User: What surface of RelE, an addiction module toxin from Coriobacteriia, does this antibody Fv cover?

Target: MPSVELRIADEFVEALAEVYSEHVLAGIEMALNSLKLFPESGSPRVRQSLIARYGEGLRQLVVSHFVIVYRYRSNTVDALALVYGPTIV

Starting design: VH: QVQLVQSGAEVKKPGSSVKVSCKASGYGFSYSTMHWVRQAPGQGLEWIGVIYARDGDTAYNQKFKGRATITADKSTSTAYMELSSLRSEDTAVYYCARGFVFLGVPNPRSDVWGQGTLVTVSS VL: QIQLTQSPSSLSASVGDRVTITCSASSSVSDLYWYQQKPGKAPKAWIYKASRLQSGVPSRFSGSGSGTDYTLTISSLQPEDFATYYCQQYDSDRWTFGGGTKVEIK

Co-folded model of the target and the binder:
Amino acid sequence: MPSVELRIADEFVEALAEVYSEHVLAGIEMALNSLKLFPESGSPRVRQSLIARYGEGLRQLVVSHFVIVYRYRSNTVDALALVYGPTIV
Amino acid sequence: QVQLVQSGAEVKKPGSSVKVSCKASGYGFSYSTMHWVRQAPGQGLEWIGVIYARDGDTAYNQKFKGRATITADKSTSTAYMELSSLRSEDTAVYYCARGFVFLGVPNPRSDVWGQGTLVTVSS
Amino acid sequence: QIQLTQSPSSLSASVGDRVTITCSASSSVSDLYWYQQKPGKAPKAWIYKASRLQSGVPSRFSGSGSGTDYTLTISSLQPEDFATYYCQQYDSDRWTFGGGTKVEIK
């Protein structure tokens, strides 16, 4: 079976560089690696504001107070954004 | 915010060694790369090498291979650069600079530099 | 490995002048960066990915280029812009700097 490719957007990495906690960073790393095995495990119930910004086909995973916004299509996971949960409108 | 605080200025004699420290605060040190760059008086920037804090892997500018040793201590979030067999040409300001790398992807915007450490090599 | 050649090595200009600095790579690069450095200070990240301004960089600065040829342009030079500018290439884990361009008051 072809392995799922993980691609990480610049916006995602820029947000990560501001995360202070090693524990949270490790949690996000583990979550992204799990998507290589279970790319549809994230919730497709994504707020309309995120769909308006990043397009359709989104899924999300929650890690601590952060939301990983990603899209799975064509055997590829695109990690699009990391957003702080309380600021999602 | 990530801050990089370097050790103080040093005056060294030719043939000796110097070890400069760079303490990082405010971030997950294991996701950092730590670069060392020097600048001789009136000269440009010269890359010395890098360490990946996660696993201790290093890469060096060939010019310094054999004389420069870059290490890191995860428990203190501190990187070190040691330069041996010092010559007067090694007189420079030595900077550390943090890179951030996550799953092999570097952050193009995260570019934090230490304040610099003047190393003077004179008899 | 890749060499970066900046031109000119120095220039003198007046406030209000349009200034263009070039950086040429010995082979094609995918990402080029620019730093600003003032005397006695660490370099500051200025432009990333050839054309994207770092936070707080005035809009009179712009970057362009691809492949081997890149430019940094200041549309109307201000007193605070007198500094040395370095291009940089990031290839995997290695950094390569250009020789710098010193921008001085005429």
């Amino acid at each position: 079976m072809p392995s799922v490719e993980l691609r990480i957007a610049d916006e995602f990495v820029e947000a990560l560089a501001e995360v202070y906690s090693e524990h949270v960073l490790a949690g996000i790393e583990m979550a992204l690696n799990s998507l290589k095995l279970f790319p549809e495990s994230g919730s497709p119930r994504v707020r309309q504001s995120l769909i308006a910004r990043y397009g359709e086909g989104l899924r999300q995973l929650v890690v601590s107070h952060f939301v990983i916004v990603y899209r799975y299509r064509s055997n590829t996971v695109d990690a699009l954004a990391l957003v702080y949960g309380p600021t999602i409108v | 915010q990530v801050q990089l605080v370097q050790s103080g200025a040093e005056v060294k004699k030719p043939g000796s060694s110097v070890k400069v420290s760079c303490k990082a605060s405010g971030y997950g040190f294991s996701y950092s790369t730590m670069h060392w760059v020097r600048q001789a008086p009136g000269q440009g920037l010269e890359w010395i090498g890098v360490i990946y804090a996660r696993d201790g892997d290093t890469a060096y500018n060939q010019k310094f291979k054999g004389r420069a040793t870059i290490t890191a201590d995860k428990s203190t979030s501190t990187a070190y650069m040691e330069l041996s067999s010092l010559r007067s040409e090694d007189t420079a300001v030595y900077y550390c600079a943090r890179g951030f790398v996550f799953l092999g992807v570097p952050n193009p915007r995260s570019d934090v530099w230490g304040q610099g450490t003047l190393v003077t090599v004179s008899s | 490995q890749i060499q970066l050649t900046q031109s000119p090595s120095s220039l003198s200009a007046s406030v209000g002048d349009r200034v263009t600095i070039t950086c040429s790579a010995s082979s094609s690069v995918s990402d080029l960066y620019w730093y600003q450095q003032k005397p006695g200070k660490a370099p500051k990240a200025w432009i990333y990915k050839a054309s994207r301004l770092q936070s707080g960089v005035p809009s009179r600065f712009s970057g362009s280029g691809s492949g081997t040829d890149y430019t940094l342009t200041i549309s109307s030079l201000q007193p605070e812009d007198f500094a040395t500018y370095y291009c940089q290439q990031y290839d995997s884990d290695r950094w390569t700097f250009g020789g710098g361009t010193k921008v001085e008051i005429k």

Reply: It covers a mostly helical face, where the target's hydrophobic Ile8, Val13, Leu16, Leu25, Ile28 and Leu32 lie among acidic Asp10, Glu14, Glu22 and Glu29. Numbering is sequential along each chain. All structures and binding changes here are computed, and none is confirmed by measurement.

User: Is binding impaired by heavy-chain tyrosine 31 to leucine with asparagine 107 to isoleucine?

Reply: Yes, the predicted impairment is large. Tyr31, in CDR-H1, touches target Leu25 and hydrogen-bonds to Glu29 and the Ala26 backbone, while Asn107, in CDR-H3, meets target Val13 and Glu14. Leucine cannot make those bonds, which may matter, but the variant has no reliable pose.

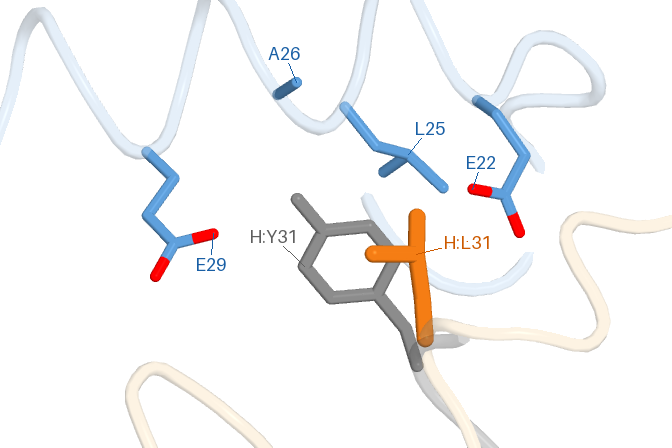
Heavy-chain tyrosine 31 to leucine, overlaid on the earlier pose, with the old side chain gray, the new orange, and target Glu22, Leu25, Ala26 and Glu29 blue. Only one of the repeated predictions is pictured each time, with dashes for its possible hydrogen bonds; the text counts only contacts that most of the models share.

User: Are heavy-chain arginine 54 to lysine and arginine 109 to leucine likely to make the antibody stickier?

Reply: No, it is predicted to be less sticky. Lys54, in CDR-H2, keeps the salt bridge to target Glu29. Leu109, in CDR-H3, still touches target Glu14 but loses that charge pairing, a possible cause.

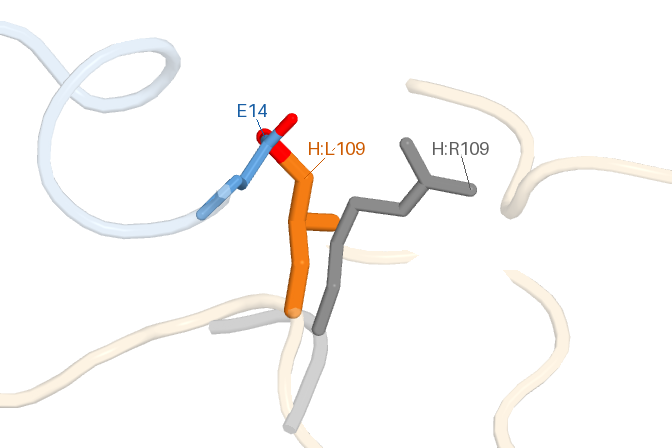
Heavy-chain arginine 109 to leucine, beside target Glu14.

User: Does heavy-chain phenylalanine 100 to tyrosine strengthen or weaken the complex?

Reply: It weakens the modelled complex. Phe100, in CDR-H3, nestles among target Val13, Leu16, Ala17 and Leu25. Tyrosine gains a hydrogen bond to the Leu16 backbone but loses Val13 and Leu25, suggesting that accommodating a hydroxyl costs hydrophobic packing.

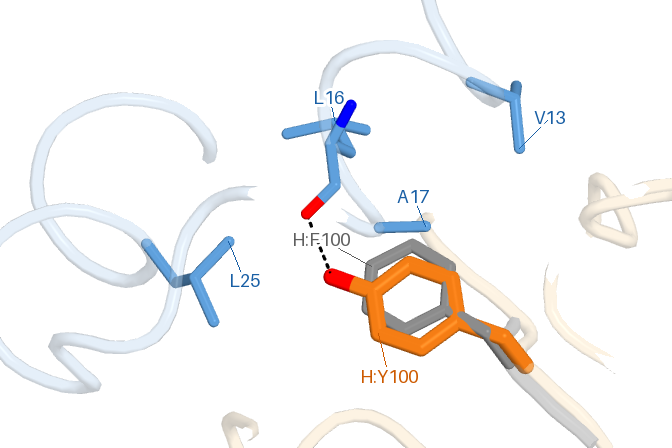
Heavy-chain phenylalanine 100 to tyrosine, among target Val13, Leu16, Ala17 and Leu25.

User: Which binds more tightly, the current lead or a variant with heavy-chain glycine 26 to glutamate and arginine 54 to isoleucine?

Reply: The lead, by a wide predicted margin. Gly26 only grazes target Tyr20, whereas Arg54 pairs with target Glu29. The variant cannot be placed confidently, but adding an acid and removing a base plausibly suits this acidic surface poorly.

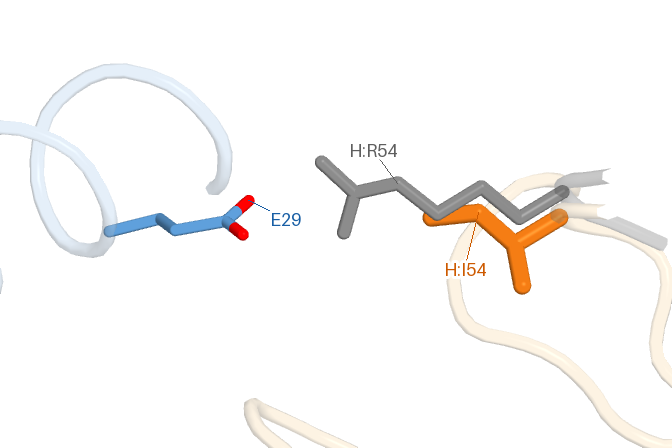
Heavy-chain arginine 54 to isoleucine, beside target Glu29.

User: Is binding impaired by heavy-chain serine 30 to asparagine, tyrosine 31 to histidine and phenylalanine 102 to serine?

Reply: Yes, severely in the prediction. In the lead, Ser30 hydrogen-bonds to target Glu22, and Phe102 lies against target Leu16, Ile28, Glu29 and Leu32. Serine probably cannot fill that space, though with Tyr31 also changed and no dependable pose, the cause stays open.

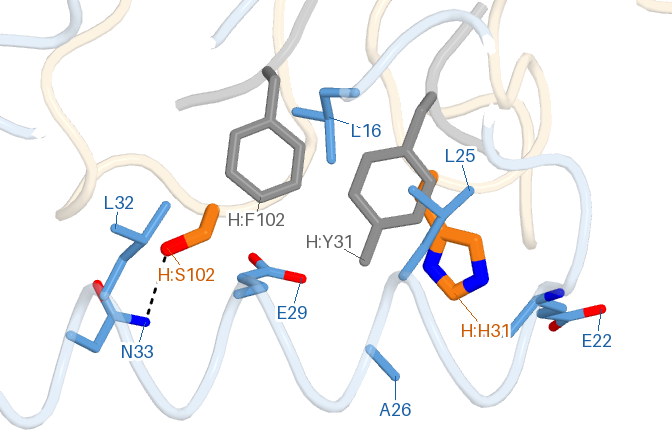
Heavy-chain tyrosine 31 to histidine and phenylalanine 102 to serine, near target Leu16, Leu25, Glu29 and Leu32.

User: Would heavy-chain leucine 103 to asparagine and proline 106 to tryptophan, plus light-chain lysine 49 to histidine, make it stickier?

Reply: No, it is expected to be far less sticky. Leu103 contacts target Ile8, Glu29 and Leu32, Pro106 brushes target Val13, and Lys49, in CDR-L2, pairs with target Asp10. The new arrangement is uncertain, but both hydrophobic packing and a salt bridge may suffer.

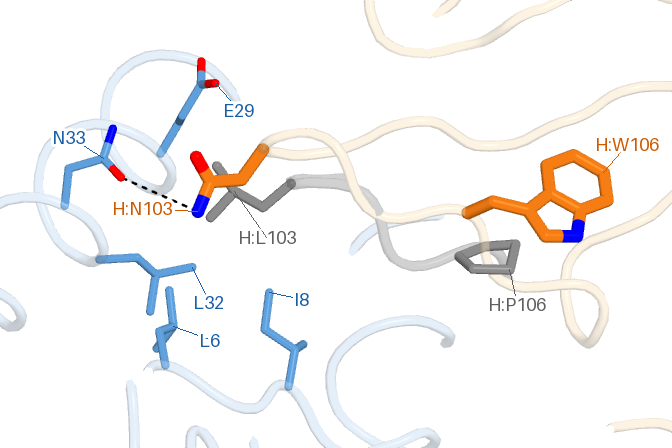
Heavy-chain leucine 103 to asparagine and proline 106 to tryptophan, near target Ile8, Glu29 and Leu32.

User: Do heavy-chain asparagine 107 to phenylalanine and arginine 109 to asparagine strengthen or weaken the complex?

Reply: They greatly weaken the computed complex. Phe107 keeps target Val13 but loses Glu14, and Asn109 gives up the salt bridge to that glutamate. Heavy-chain Leu103 and Val105 also lose target Ile8, and Val105 loses target Val13, suggesting a wider disturbance of CDR-H3.

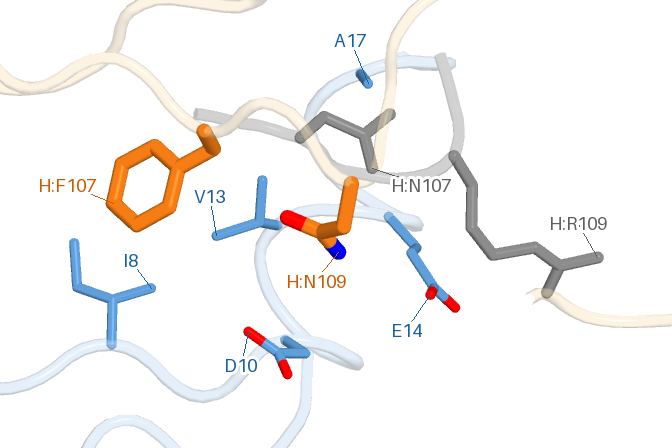
Heavy-chain asparagine 107 to phenylalanine and arginine 109 to asparagine, near target Ile8, Val13 and Glu14.

User: Compare heavy-chain arginine 54 to lysine, phenylalanine 102 to proline and leucine 103 to phenylalanine with the current lead: which binds more tightly?

Reply: The lead is predicted to bind far more tightly. Its Phe102 and Leu103 cover the patch around target Leu32. Proline may bend the loop and a ring at 103 may crowd it, but no trustworthy pose shows this or what becomes of Lys54.

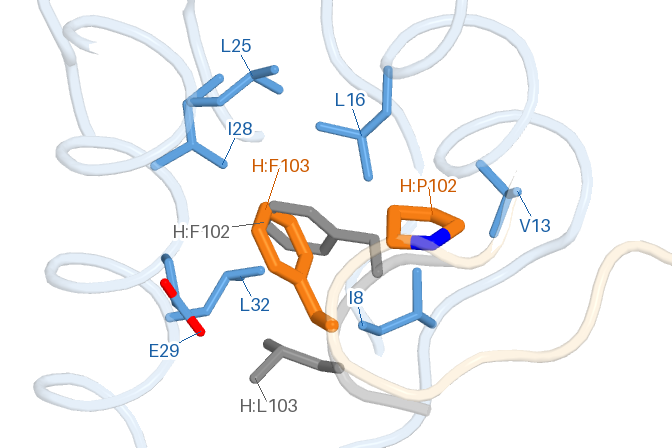
Heavy-chain phenylalanine 102 to proline and leucine 103 to phenylalanine, near target Ile8, Leu16, Ile28 and Leu32.

User: Is binding impaired by heavy-chain tyrosine 27 to histidine, tyrosine 31 to arginine and asparagine 107 to phenylalanine?

Reply: Yes, predicted binding falls sharply. Arg31 forms salt bridges with target Glu22 and Glu29, but tyrosine's hydrogen bonds disappear, as do those from heavy-chain Phe29 and Ser30 to target Glu22. His27 loosens contact with target Tyr20, and Phe107 loses target Glu14. Matching charges apparently cannot compensate.

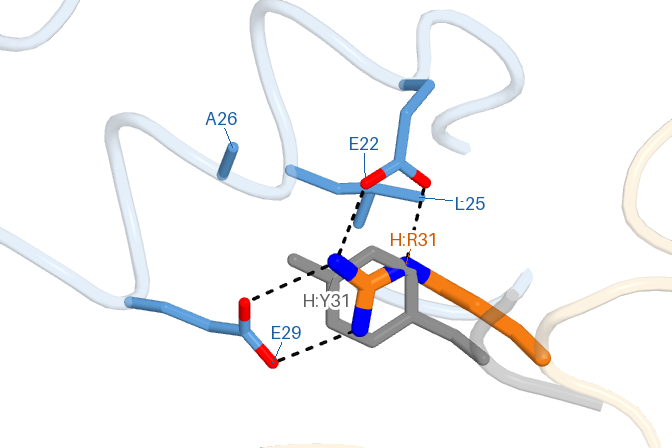
Heavy-chain tyrosine 31 to arginine, near target Glu22, Leu25, Ala26 and Glu29.

User: Are heavy-chain tyrosine 31 to lysine and phenylalanine 102 to glutamate likely to make it stickier?

Reply: No, much less sticky by prediction. Both rings that meet the helix carrying target Glu29 are gone, and no convincing pose emerges. Burying glutamate beside target Leu16 and Ile28 would probably be costly.

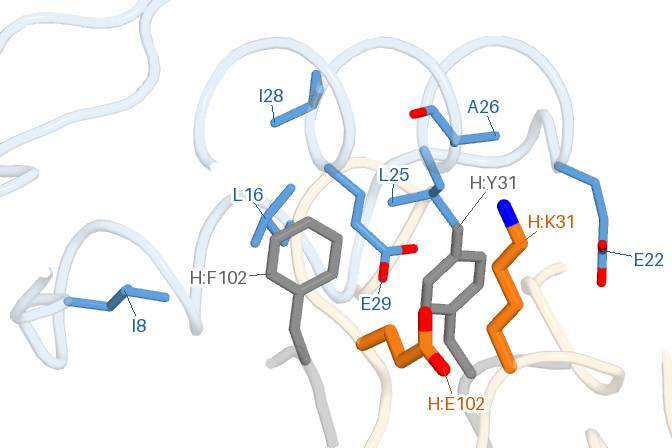
Heavy-chain tyrosine 31 to lysine and phenylalanine 102 to glutamate, overlaid on the earlier pose near target Leu16, Ile28 and Glu29.

User: Does heavy-chain phenylalanine 100 to proline strengthen or weaken the complex?

Reply: It is predicted to weaken it greatly. The new contacts are unresolved, but proline probably cannot span target Val13, Leu16, Ala17 and Leu25 as phenylalanine does, and it constrains the backbone.

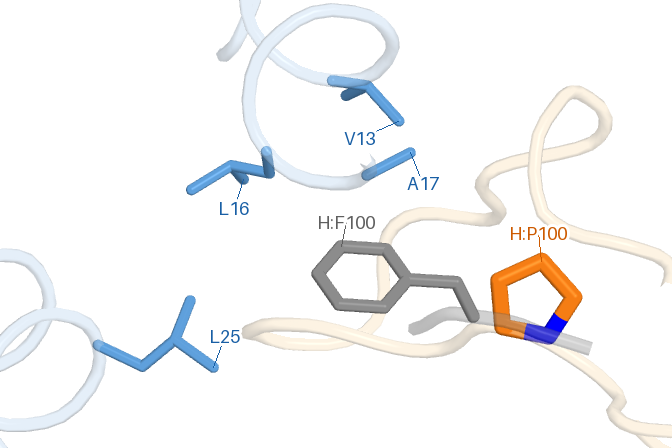
Heavy-chain phenylalanine 100 to proline, near target Val13, Leu16, Ala17 and Leu25.

User: Which binds more tightly, the current lead or heavy-chain tyrosine 31 to glycine with arginine 109 to aspartate?

Reply: The lead, by a large computed margin. Glycine removes the side chain that bonds to target Ala26 and Glu29, while aspartate could repel target Glu14, which arginine attracts. Without a settled pose, both explanations are tentative.

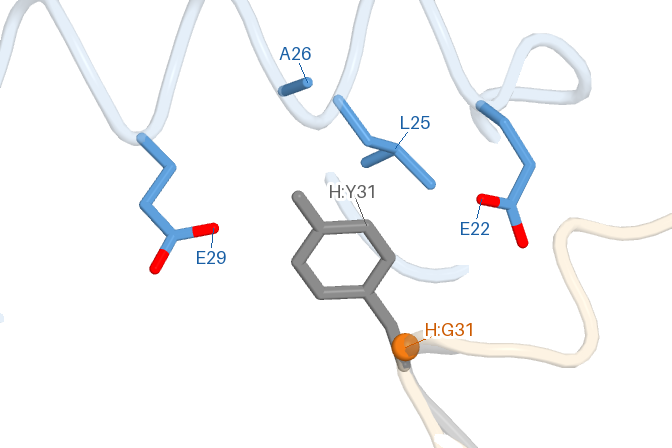
Heavy-chain tyrosine 31 to glycine, overlaid on the earlier pose near target Leu25, Ala26 and Glu29.

User: Is binding impaired by heavy-chain glycine 28 to serine with phenylalanine 100 to proline?

Reply: Yes, modelled binding is impaired. Like glycine, Ser28 only skims target Tyr20, Glu22 and Leu25, now also Val19. Pro100 holds no lasting contact, the likelier problem given its effect alone. Heavy-chain Tyr31 gains contact with target Glu22, but backbone bonds to that glutamate vanish, and heavy-chain Leu103 loses target Ile8.

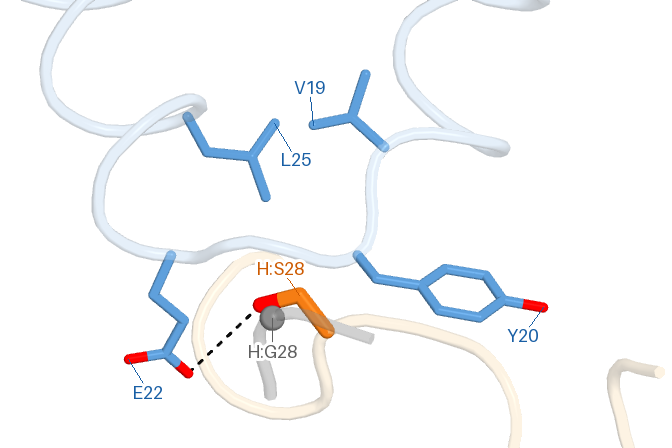
Heavy-chain glycine 28 to serine, near target Val19, Tyr20, Glu22 and Leu25.

User: Is heavy-chain arginine 109 to tyrosine likely to make it stickier?

Reply: No, it is expected to be less sticky. Arginine rests against target Glu14 in a salt bridge, whereas neutral tyrosine finds no stable partner, which probably explains the drop.

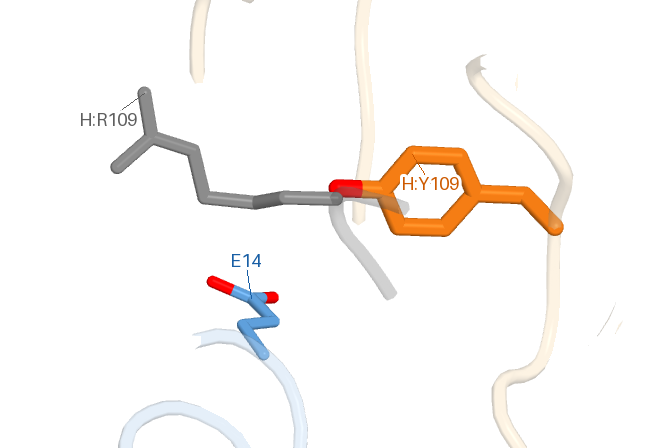
Heavy-chain arginine 109 to tyrosine beside target Glu14, with the old binder overlaid on the new pose.

User: Does heavy-chain glycine 28 to proline strengthen or weaken the complex?

Reply: It strengthens the predicted complex, and this variant becomes the current lead. Proline settles against target Tyr20, Glu22 and Leu25, which glycine hardly reaches. Heavy-chain Tyr31 gains contact with target Glu22, while heavy-chain Phe29 and Ser30 lose their backbone bonds to it. Fuller packing, and perhaps a stiffer CDR-H1, seem to outweigh that loss.

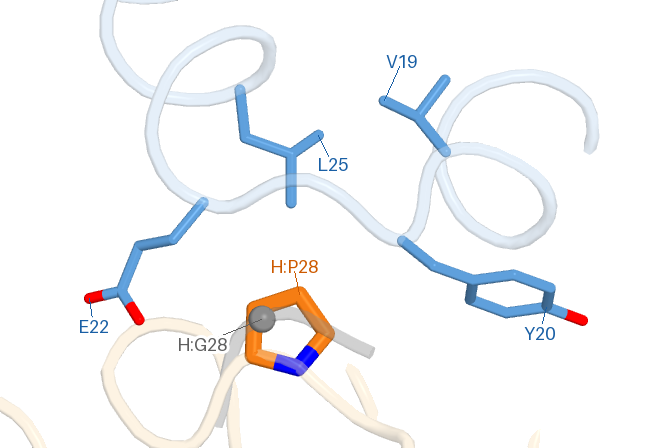
Heavy-chain glycine 28 to proline, near target Tyr20, Glu22 and Leu25.

User: Which binds more tightly, this lead or a variant adding heavy-chain arginine 54 to lysine and light-chain valine 29 to isoleucine?

Reply: The lead does, in the prediction. Lys54 retains the salt bridge to target Glu29, and neither residue at light-chain 29, in CDR-L1, steadily touches the target. The contacts do not explain this result.

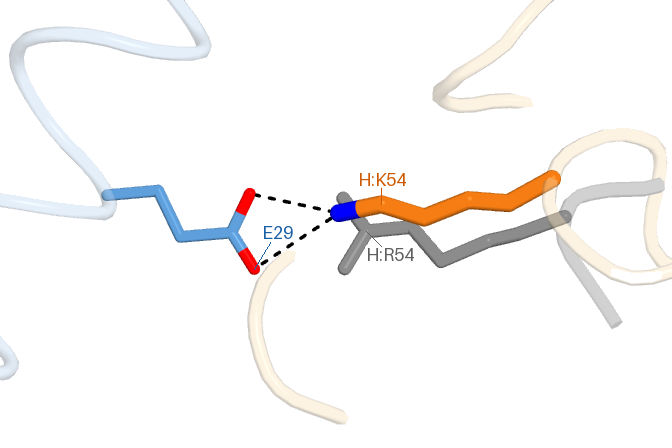
Heavy-chain arginine 54 to lysine, beside target Glu29.

User: Is binding impaired by heavy-chain tyrosine 27 to phenylalanine, asparagine 107 to aspartate and arginine 109 to lysine?

Reply: Not at all; predicted binding is enhanced, and all three carry forward. Asp107 adds target Glu14 to the lead's contacts with Val13 and Ala17, but brings like charges together. Lys109 touches target Glu14 without arginine's salt bridge, and Phe27 has only a faint contact with target Tyr20. These changes do not readily explain the gain.

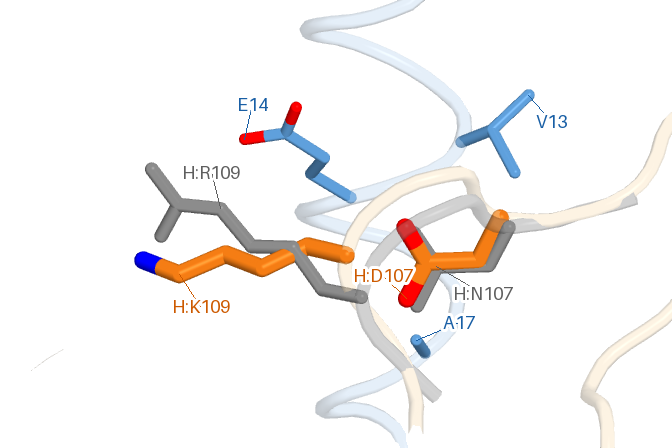
Heavy-chain asparagine 107 to aspartate and arginine 109 to lysine, near target Val13, Glu14 and Ala17.

User: Are heavy-chain leucine 103 to methionine and aspartate 111 to asparagine likely to make it stickier?

Reply: Yes, it is predicted to be stickier, and both are kept. The longer, flexible Met103 retains target Ile8, Glu29 and Leu32 and also reaches Leu6. Position 111, in CDR-H3, makes no consistent contact either way, but shedding a negative charge might help against this acidic face. Neither substitution can take sole credit.

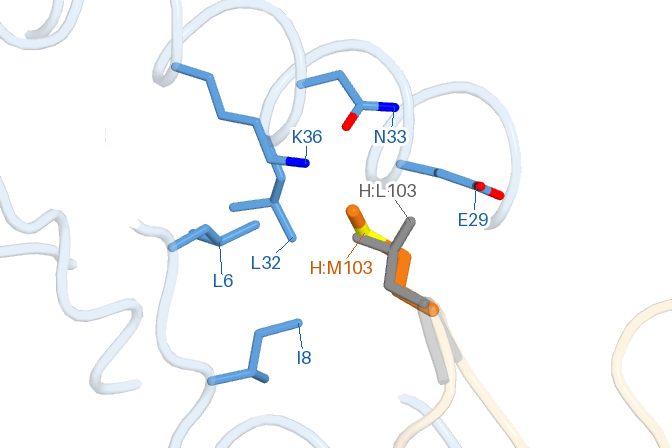
Heavy-chain leucine 103 to methionine, near target Leu6, Ile8, Glu29 and Leu32.

User: Which design is best overall?

Reply: That latest variant, predicted to bind far better than the start. It carries heavy-chain Phe27, Pro28, Met103, Asp107, Lys109 and Asn111, and its interface is confidently modelled.

Final design: VH: QVQLVQSGAEVKKPGSSVKVSCKASGFPFSYSTMHWVRQAPGQGLEWIGVIYARDGDTAYNQKFKGRATITADKSTSTAYMELSSLRSEDTAVYYCARGFVFMGVPDPKSNVWGQGTLVTVSS VL: QIQLTQSPSSLSASVGDRVTITCSASSSVSDLYWYQQKPGKAPKAWIYKASRLQSGVPSRFSGSGSGTDYTLTISSLQPEDFATYYCQQYDSDRWTFGGGTKVEIK

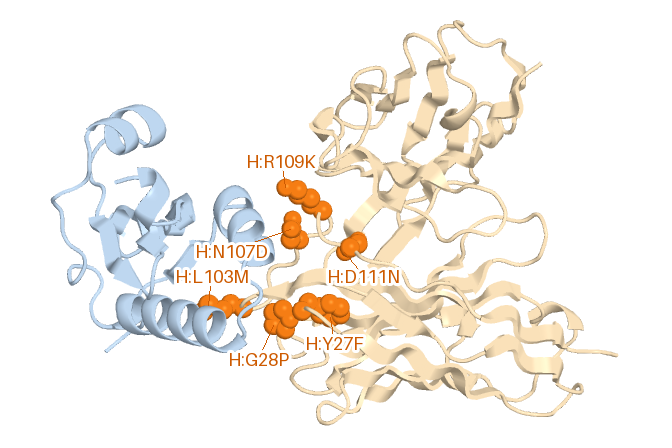
The whole final complex, with the target pale blue, the binder pale orange and side chains that differ from the start as orange spheres.

User: What does this target want from a binder?

Reply: The predictions favor a hydrophobic heavy-chain core: Phe100 and Phe102 against the target's helices, Met103 reaching its strand residues, and compact Pro28 beside target Tyr20. Around that core they favor partners for the acids: heavy-chain Ser30 for target Glu22, heavy-chain Tyr31 and Arg54 for target Glu29, and light-chain Lys49 for target Asp10. Heavy-chain Arg109 is replaceable, though lysine is its only replacement in an improved variant, and in the final design light-chain Arg52 pairs with target Glu14.

On the heavy chain, the predictions disfavor tyrosine or proline at 100 and tyrosine at 109. Replacing Tyr31 or Phe102 also looks risky, although that evidence comes entirely from combined substitutions.